# Reading a minibinder's interface with pyruvate formate lyase-activating enzyme

The starting design is a 63-residue minibinder that lays a helix, a loop and a strand against its target, pyruvate formate lyase-activating enzyme from Enterobacteriaceae (possibly just one domain of it).

Target: MCCVIFVKHRCLLKVLPSAAERRPRNYRLLVALFTAIKADPQLQRLTCLVDSNGQLSETGWQKLLPVCDGVMLDLKAWKSECHHRLTGRDNTHIKHSIRFLAARGKLAELRLLVIPGQVDYAAHIDSLAAFITSLGEVPVRLNAFHAHGVYGEAKAWPGATPQEVERLADGLRARGVAKLILPALYL

Starting binder: DDELARRVMRTVRRVMRRMIRDIENGLLDLEDITAEDLRRALNPPIRVFRDKKSGFIVTEVPL

Here is the predicted structure of the unmutated complex.
């Protein structure tokens, strides 16, 4: 599934992986789509963003970036074993993609999902903050987990409270993370 | 309001149909994406909509 998200005059293209391995060739579809958007006088003011799982190869990123204004990436856990438990994949390649895109000014947003009892950010807050600050001034969005519309074992997991998200935000802020974006909801 | 979303949809569909034609004529090879994959993505329809929470125009291509 490809999900394209726009902020007023912005376009985000997301391609969901099929069941196969890394897909450097999927960059050609993205390149063609963004090229067409940028060539249309009525669309060319749109910012072309990708919401990605981070699995594109370094070569794939290099081919995409000339027509891509930025990439939004999720890091689902700090330790690879925790990430594998939550997603079925380790996070070594995703961490590489995050660094690669940040070094080229193309990491539009890093997203962290707070899942109480499941995600390991608090236990590794020093390492997580050091990683984030090493990327430069990249916006970091904290999202609260909600079980609504979720399937499998995650359906039974509690939602994140505002206090749990704020606690992570405070920990990161105290460690030099400058650009934090929090959920808008304080009910 | 949704005029940009409709134009994005038309643009995405036009590009994908051109790619299908080029693959079938032997002019393009996407290797892990076949003409049938692109055809399947066009039917069921690609979804393009304005997401109320973010204000984004979201395009969903089922591949």
């Amino acid at each position: 599934m490809c999900c394209v998200i726009f902020v007023k005059h912005r376009c985000l293209l997301k391609v969901l992986p099929s069941a196969a391995e890394r897909r450097p060739r999927n960059y050609r579809l993205l390149v063609a789509l963004f090229t067409a958007i940028k060539a249309d006088p009525q669309l060319q003011r749109l910012t072309c963003l990708v919401d990605s799982n981070g699995q594109l190869s370094e070569t794939g990123w290099q081919k995409l970036l000339p027509v891509c204004d930025g990439v939004m990436l999720d890091l689902k856990a700090w330790k690879s074993e925790c990430h594998h438990r939550l997603t079925g994949r380790d996070n070594t390649h995703i961490k590489h993609s995050i660094r690669f895109l940040a070094a080229r000014g193309k990491l539009a947003e890093l997203r962290l999902l707070v899942i109480p009892g499941q995600v390991d950010y608090a236990a590794h807050i020093d390492s997580l903050a050091a990683f984030i600050t090493s990327l430069g001034e990249v916006p970091v969005r904290l999202n609260a987990f909600h079980a609504h519309g979720v399937y499998g074992e995650a359906k039974a997991w509690p939602g994140a409270t505002p206090q749990e998200v704020e606690r992570l935000a405070d920990g990161l802020r105290a460690r030099g993370v400058a650009k934090l974006i929090l959920p808008a909801l304080y009910l | 309001d949704d005029e940009l979303a409709r134009r994005v949809m038309r643009t995405v569909r036009r590009v994908m149909r051109r790619m299908i034609r080029d693959i079938e004529n032997g002019l393009l090879d996407l290797e892990d994406i076949t003409a049938e994959d692109l055809r399947r993505a066009l039917n069921p329809p690609i979804r393009v909509f304005r997401d109320k929470k973010s204000g984004f125009i979201v395009t969903e291509v089922p591949l």

All structures and binding outcomes here come from a predictive model, and none is an experimental measurement.

On the binder's first helix, V8, T11, V12, V15 and M19 cover a nonpolar surface formed by target F6, L29, A32, L33, A36 and L43, while R7 makes a salt bridge with target D40. The loop from D29 to I33 meets an arginine-rich stretch, target R23 to R28. The second strand, F56 to T59, pairs with target V4 to F6, and the tail ends with L63 against target V15.

Each step is compared with the template, the best design so far. Residues belong to the binder unless marked as the target's.

## The strand and its flanking contacts

Q: What does E31->S + F56->M + V58->L do to the starting design?

A: Computed binding is about level, so the template stays. The loop gives up E31's salt bridge with target R25. M56 touches only target F6, where the phenylalanine also reached target I5, V7 and M72, and L58 shifts from target I5 to F6. The original contacts seem dispensable in this combination.

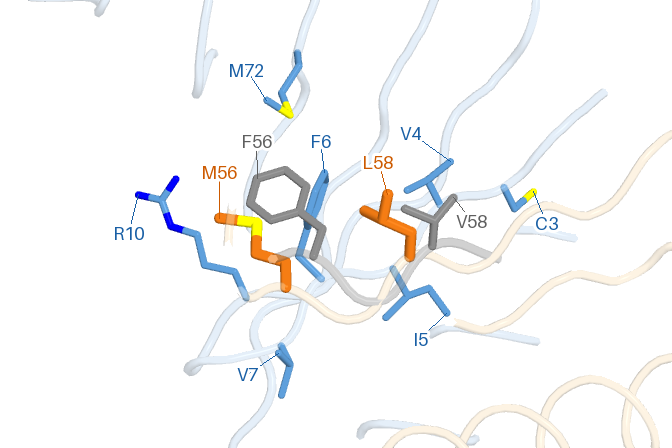
F56->M and V58->L near target I5, F6, V7 and M72, with old side chains gray, new ones orange and the target blue. Throughout, dashed lines are the polar contacts of just the one model drawn; the description keeps to bonds found in a majority of the models.

Q: How does R7->I + D32->Y + I57->Y fare?

A: It is a large predicted loss. Isoleucine at helix position 7 still meets target Q42 and L43 but cannot form the salt bridge to target D40. Y32 removes a negative charge from beside target R23 and R25, and Y57 keeps its backbone bond to target F6 but loses the one to target I5. Any of these could contribute.

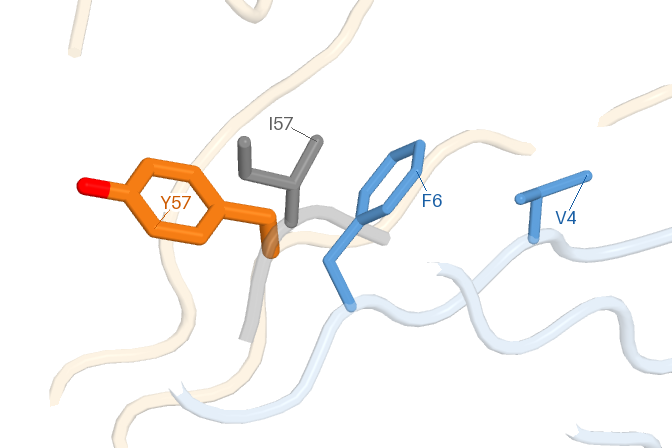
I57->Y beside target V4 and F6.

Q: And M16->I + R50->E + V58->F?

A: The ranking hardly moves. M16 in the helix and R50 in the first strand only grazed the target, and their replacements make no lasting contact. F58 rests on target I5 as the valine did, so the larger ring finds no new partner.

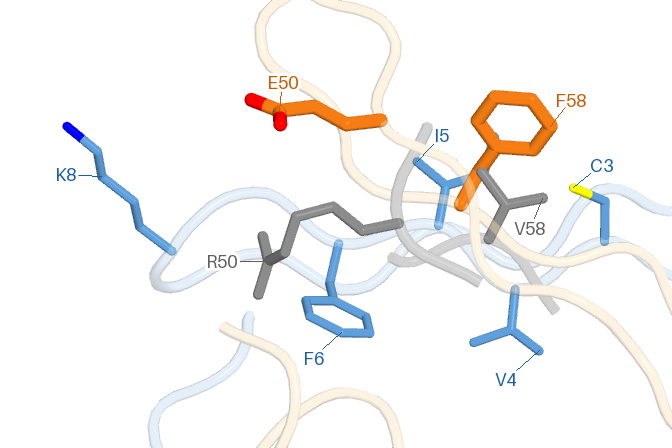
V58->F and R50->E near target I5, F6 and K8.

Q: What happens in the tail with E60->K + P62->Y + L63->F?

A: No clear change is predicted. K60 brushes target C2 and C3, Y62 gains target M1, and F63 trades target V15 for target M1 and L29. Extra contact at a chain end, which is often mobile, need not bring a benefit.

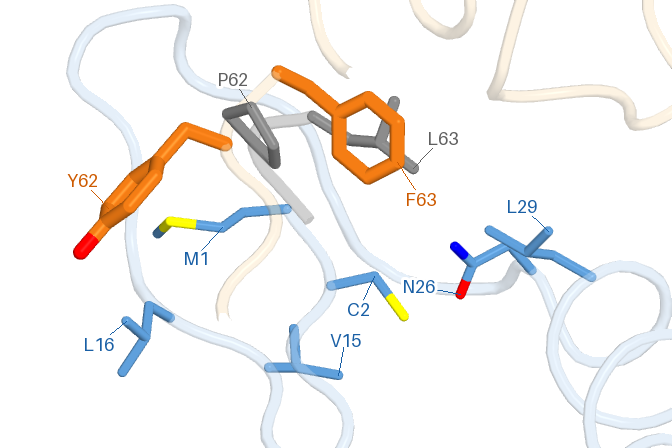
L63->F and P62->Y near target M1, V15 and L29.

Q: Where does L4->Y + R50->Q + E60->K rank?

A: It ranks far worse. Y4, early in the helix, skims target K8 and Q42 in place of leucine's light contact with target Q42, L43 and L46. Q50 leaves target K8, K60 meets target M1 and C3, and F56 and L63 lose packing. Since K60 and a different swap at 50 were tolerated earlier, the bulky tyrosine is a suspect, though it is not tested alone.

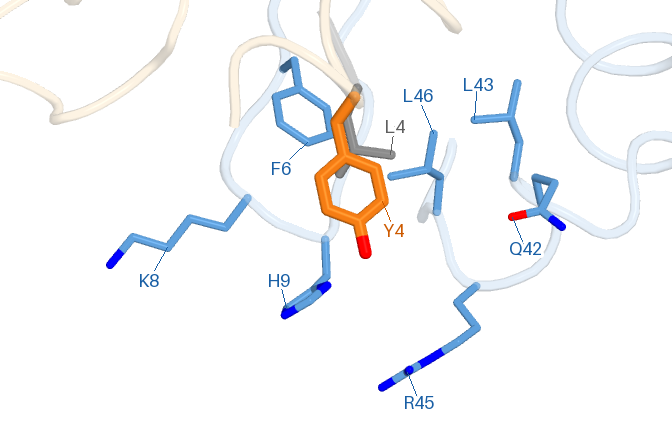
L4->Y near target K8, Q42, L43 and L46.

Q: What follows from R7->Y + L30->D + F56->I?

A: Computed binding holds about steady. Tyrosine replaces the salt bridge to target D40 with a hydrogen bond and still lies against target Q42 and L43. D30 leaves target R28, but D29 and D32 form salt bridges with that arginine, perhaps compensating. I56 retains only target I5.

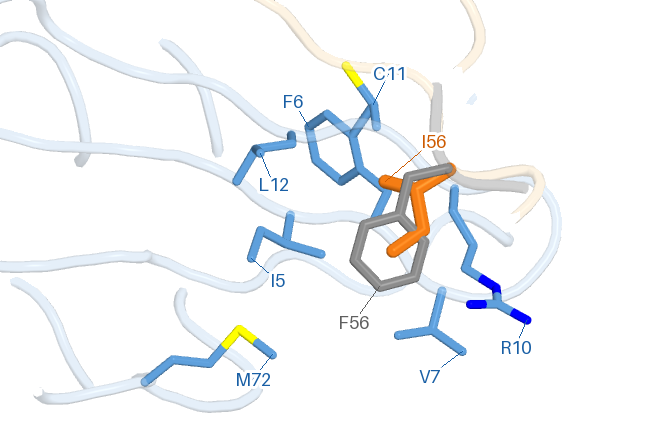
F56->I near target I5, F6, V7 and M72.

## The helix tip, the loop and the tail

Q: What is the result of L4->W + D32->N + L63->R?

A: The swaps are predicted to weaken binding greatly. The model cannot place this binder reliably, so there are no new contacts to interpret. The swaps add bulk at the helix tip, remove an acid near target R23 and R25, and put a charge where leucine met target V15.

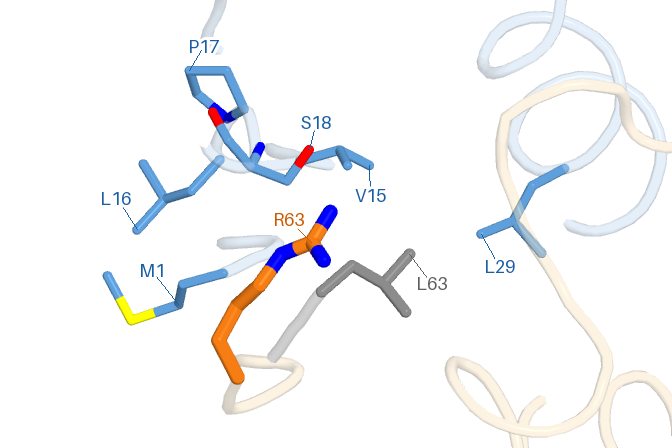
L63->R near target V15 and L16, with the variant laid onto the earlier pose.

Q: How does L4->I + F56->M + L63->Q compare?

A: It ranks about the same. I4 settles against target L46, M56 again touches only target F6, and Q63 keeps target V15 while adding target P24. Position 4 can accept a leucine-sized residue, and position 63 an uncharged polar one.

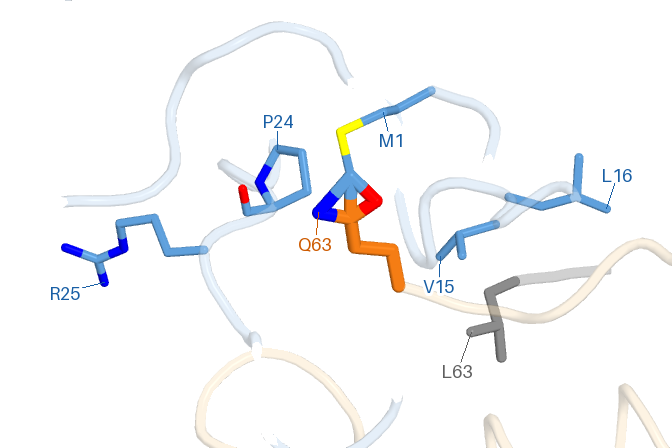
L63->Q near target V15 and P24, with the old binder laid onto the new pose.

Q: What about T59->I + E60->V + P62->E?

A: This is a predicted gain, and it becomes the template. T59 packed against target V4 and bonded to its backbone, whereas I59 packs against target I5 and bonds to the backbone of target F6. The strands thus pair differently, plausibly helped by a nonpolar residue that favors strand structure. Positions 60 and 62 have no stable contact before or after, though indirect effects remain possible.

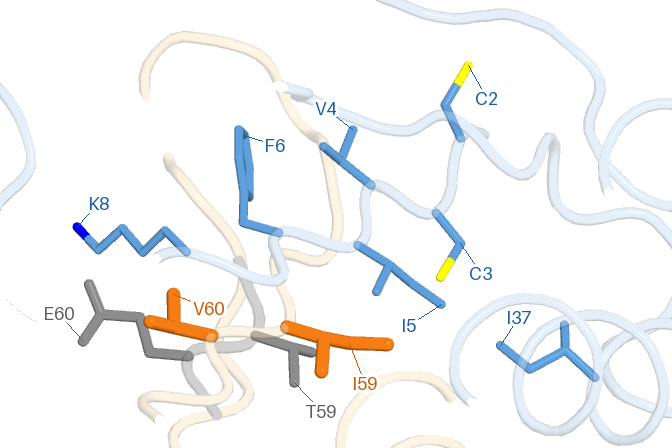
T59->I and E60->V near target V4, I5 and F6.

## The strand pairing

Q: With I59, V60 and E62 carried forward, what does R14->L + E31->S + I59->H do?

A: Computed binding goes down. The pose shifts, and H59 touches target F6 without isoleucine's backbone bond or its packing on target I5. S31 exchanges a salt bridge, to target R28 in this template, for a hydrogen bond to target R25. L14 loses arginine's faint contact with target A36. Disrupted strand pairing is one possible cause.

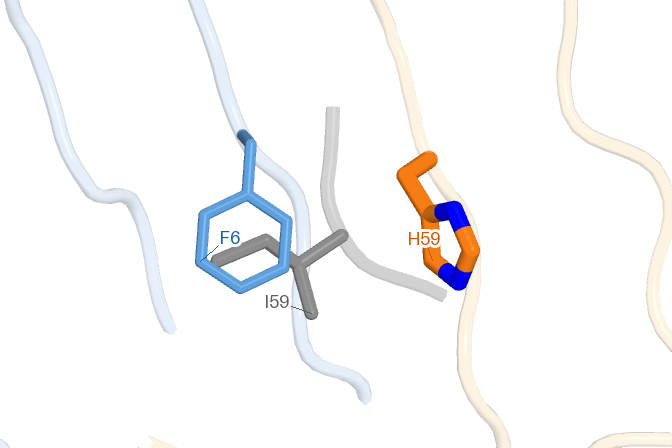
I59->H beside target F6, with the old binder laid onto the new pose.

Q: How does L4->M + V8->I + I57->T turn out?

A: It ranks worse. In the helix, M4 and I8 both gain packing against target L46. In the strand, however, T57 loses isoleucine's backbone bond to target V4 and only skims the target, which may outweigh the added packing.

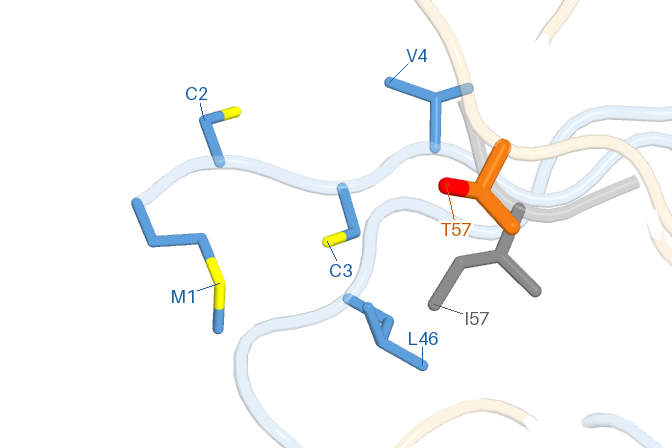
I57->T near target C3, V4 and L46.

Q: What comes of M16->L + F56->M + V60->P?

A: The set is predicted to strengthen binding and becomes the template. L16 grazes target L29 just as methionine did. M56 keeps only a light touch on target L49, where phenylalanine lay against target V4 and L49, and position 60 still has no lasting partner. The contacts do not explain the gain.

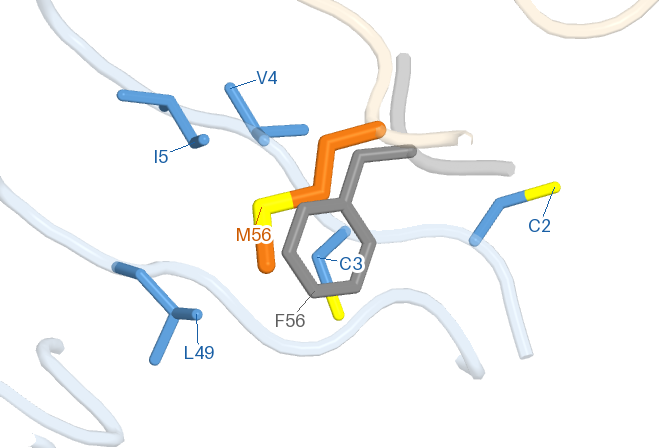
F56->M near target V4 and L49.

## The helix face and its neighbors

Q: With L16, M56 and P60 now included, how does V12->I + L30->D + P60->V do?

A: Computed binding drops sharply. I12 still meets target L33, D30 adds a salt bridge to leucine's former partner, target R28, and V60 reaches target L16. Yet the pose shifts and M19 loses target A32. A new salt bridge does not guarantee a better overall fit.

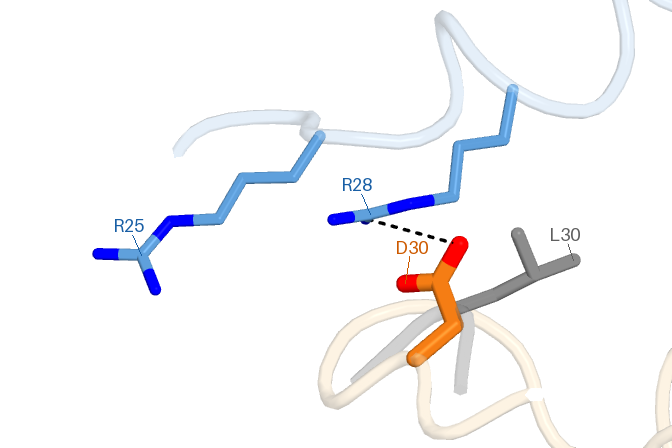
L30->D near target R25 and R28, with the old binder laid onto the new pose.

Q: What is the effect of L30->D + I57->K + V58->E?

A: A large loss is predicted. D30 loses target R28, K57 gives up light contacts with target C3, V4, I5 and L46, and position 58 stays out of contact. The binder moves, again separating M19 from target A32. Charges may suit this largely nonpolar stretch of the target poorly.

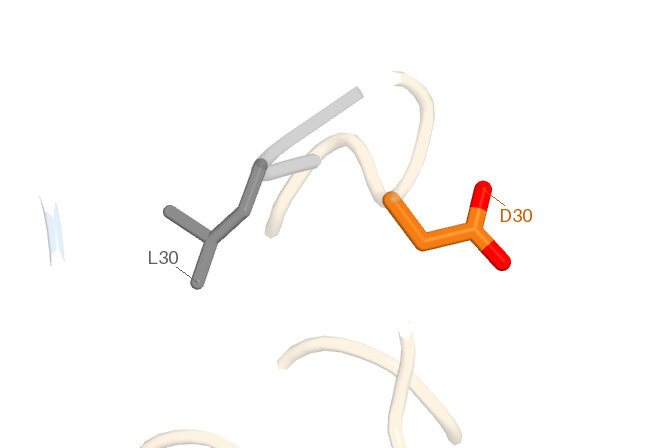
L30->D, with the old binder laid onto the new pose and no target residue close enough to draw.

Q: Where does V15->M + E31->A + L63->M land?

A: It ranks much worse. M15 adds target A36 to valine's partners, target A32 and L33. A31 trades a slight touch on target R25 for one on target R28, and M63 adds target N26 to its contact with target L29. The pose shifts, perhaps because the longer side chain at 15 crowds the closely fitted helices.

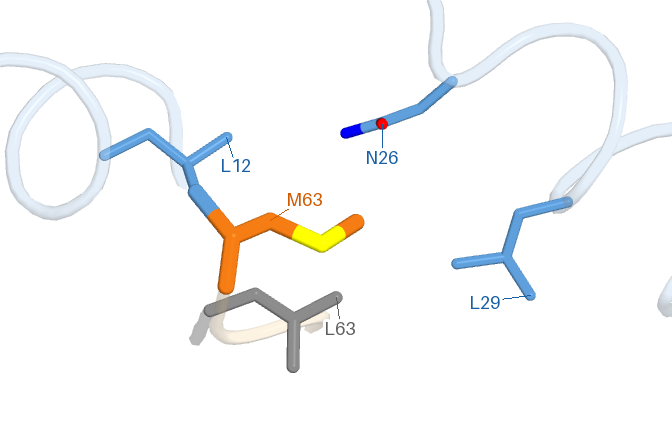
L63->M near target N26 and L29.

Q: What does T11->G + I57->Y + V58->H bring?

A: It is predicted to weaken binding severely. Glycine has no side chain to cover target A36 and tends to destabilize helices. In the shifted pose, R7 loses target D40 and Q42, although R14 takes up a salt bridge with target D40. Y57 merely brushes target F6, and H58, like the valine, finds no stable partner.

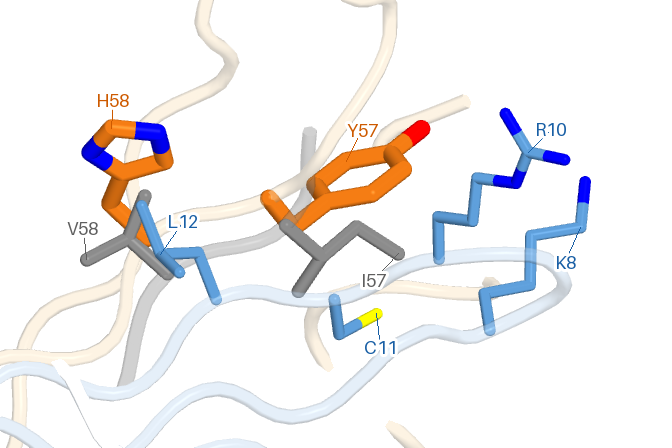
I57->Y and V58->H near target K8, R10, C11 and L12, with the old binder laid onto the new pose.

Q: How is V12->M + E31->D + I57->F ranked?

A: It falls far below the template in predicted binding. M12 keeps valine's contact with target L33, D31 loses a faint one with target R25, and F57 exchanges light contacts for a backbone bond to target F6. These changes do not account for so large a drop.

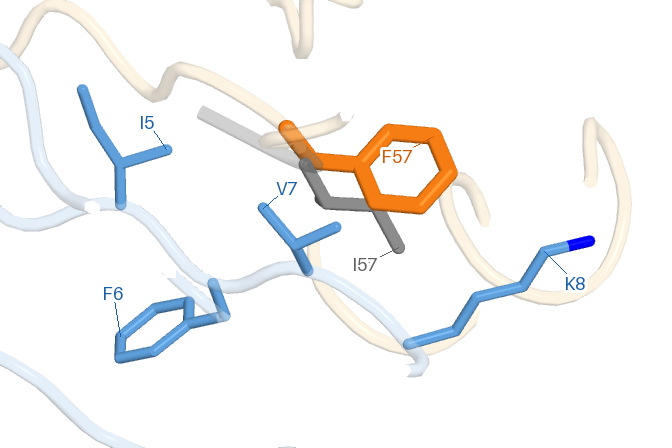
I57->F near target I5, F6 and V7, with the old binder laid onto the new pose.

Q: And L4->M + M19->I + I57->M?

A: Computed binding goes down steeply. M4 gains target L46, but the shorter, branched I19 only grazes target L29 and A32, which methionine covered. M57 bonds to the backbone of target R10 and L12, away from isoleucine's neighbors. The pose shifts and R7 packs less well by target D40, suggesting that the new strand contacts come at the helix's expense.

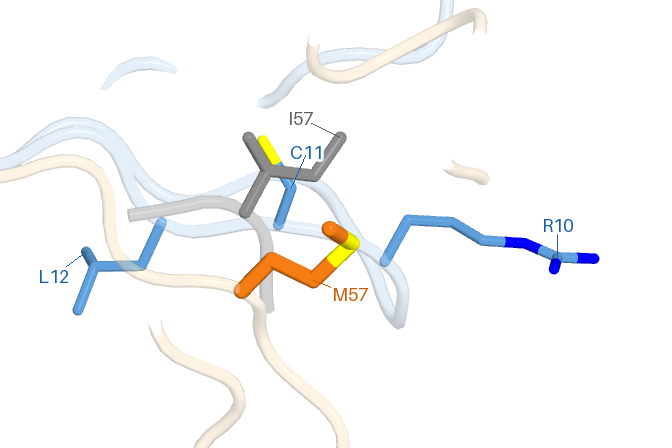
I57->M near target R10, C11 and L12, with the old binder laid onto the new pose.

## What the target wants

The best design combines M16->L + F56->M + T59->I + E60->P + P62->E. It ranks better than the start, with a confidently predicted interface.

Final binder: DDELARRVMRTVRRVLRRMIRDIENGLLDLEDITAEDLRRALNPPIRVFRDKKSGMIVIPVEL

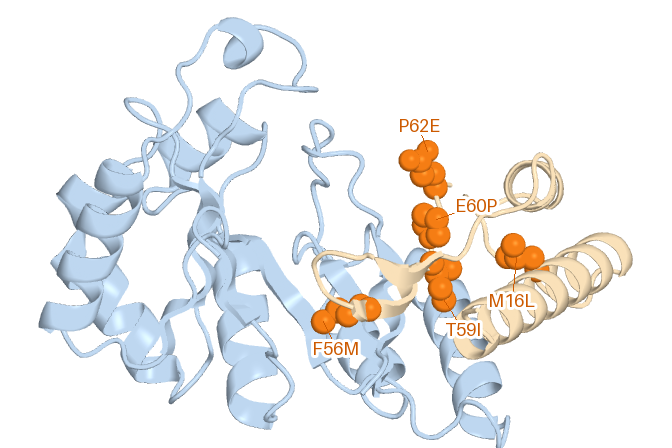
The final complex, with the target pale blue, the binder pale orange and side chains changed from the start shown as orange spheres.

The predictions favor keeping the original helix face: compact V8, V12 and V15 against target L43, L33 and A32, T11 over target A36, and a long nonpolar M19 reaching target L29 and A32. Position 7 appears to need a polar partner for target D40, such as arginine or tyrosine. L30 against target R28 and L63 against target L29 complete the interface, though both can be replaced in some combinations.

Along the strand, the predictions favor isoleucine at 57 and 59, while 56 and 58 accept several nonpolar residues. They disfavor replacing I57, placing aromatics at 4, enlarging 12 or 15, and shortening 11 or 19. Because the swaps always come in groups, these are patterns rather than proven effects of single residues.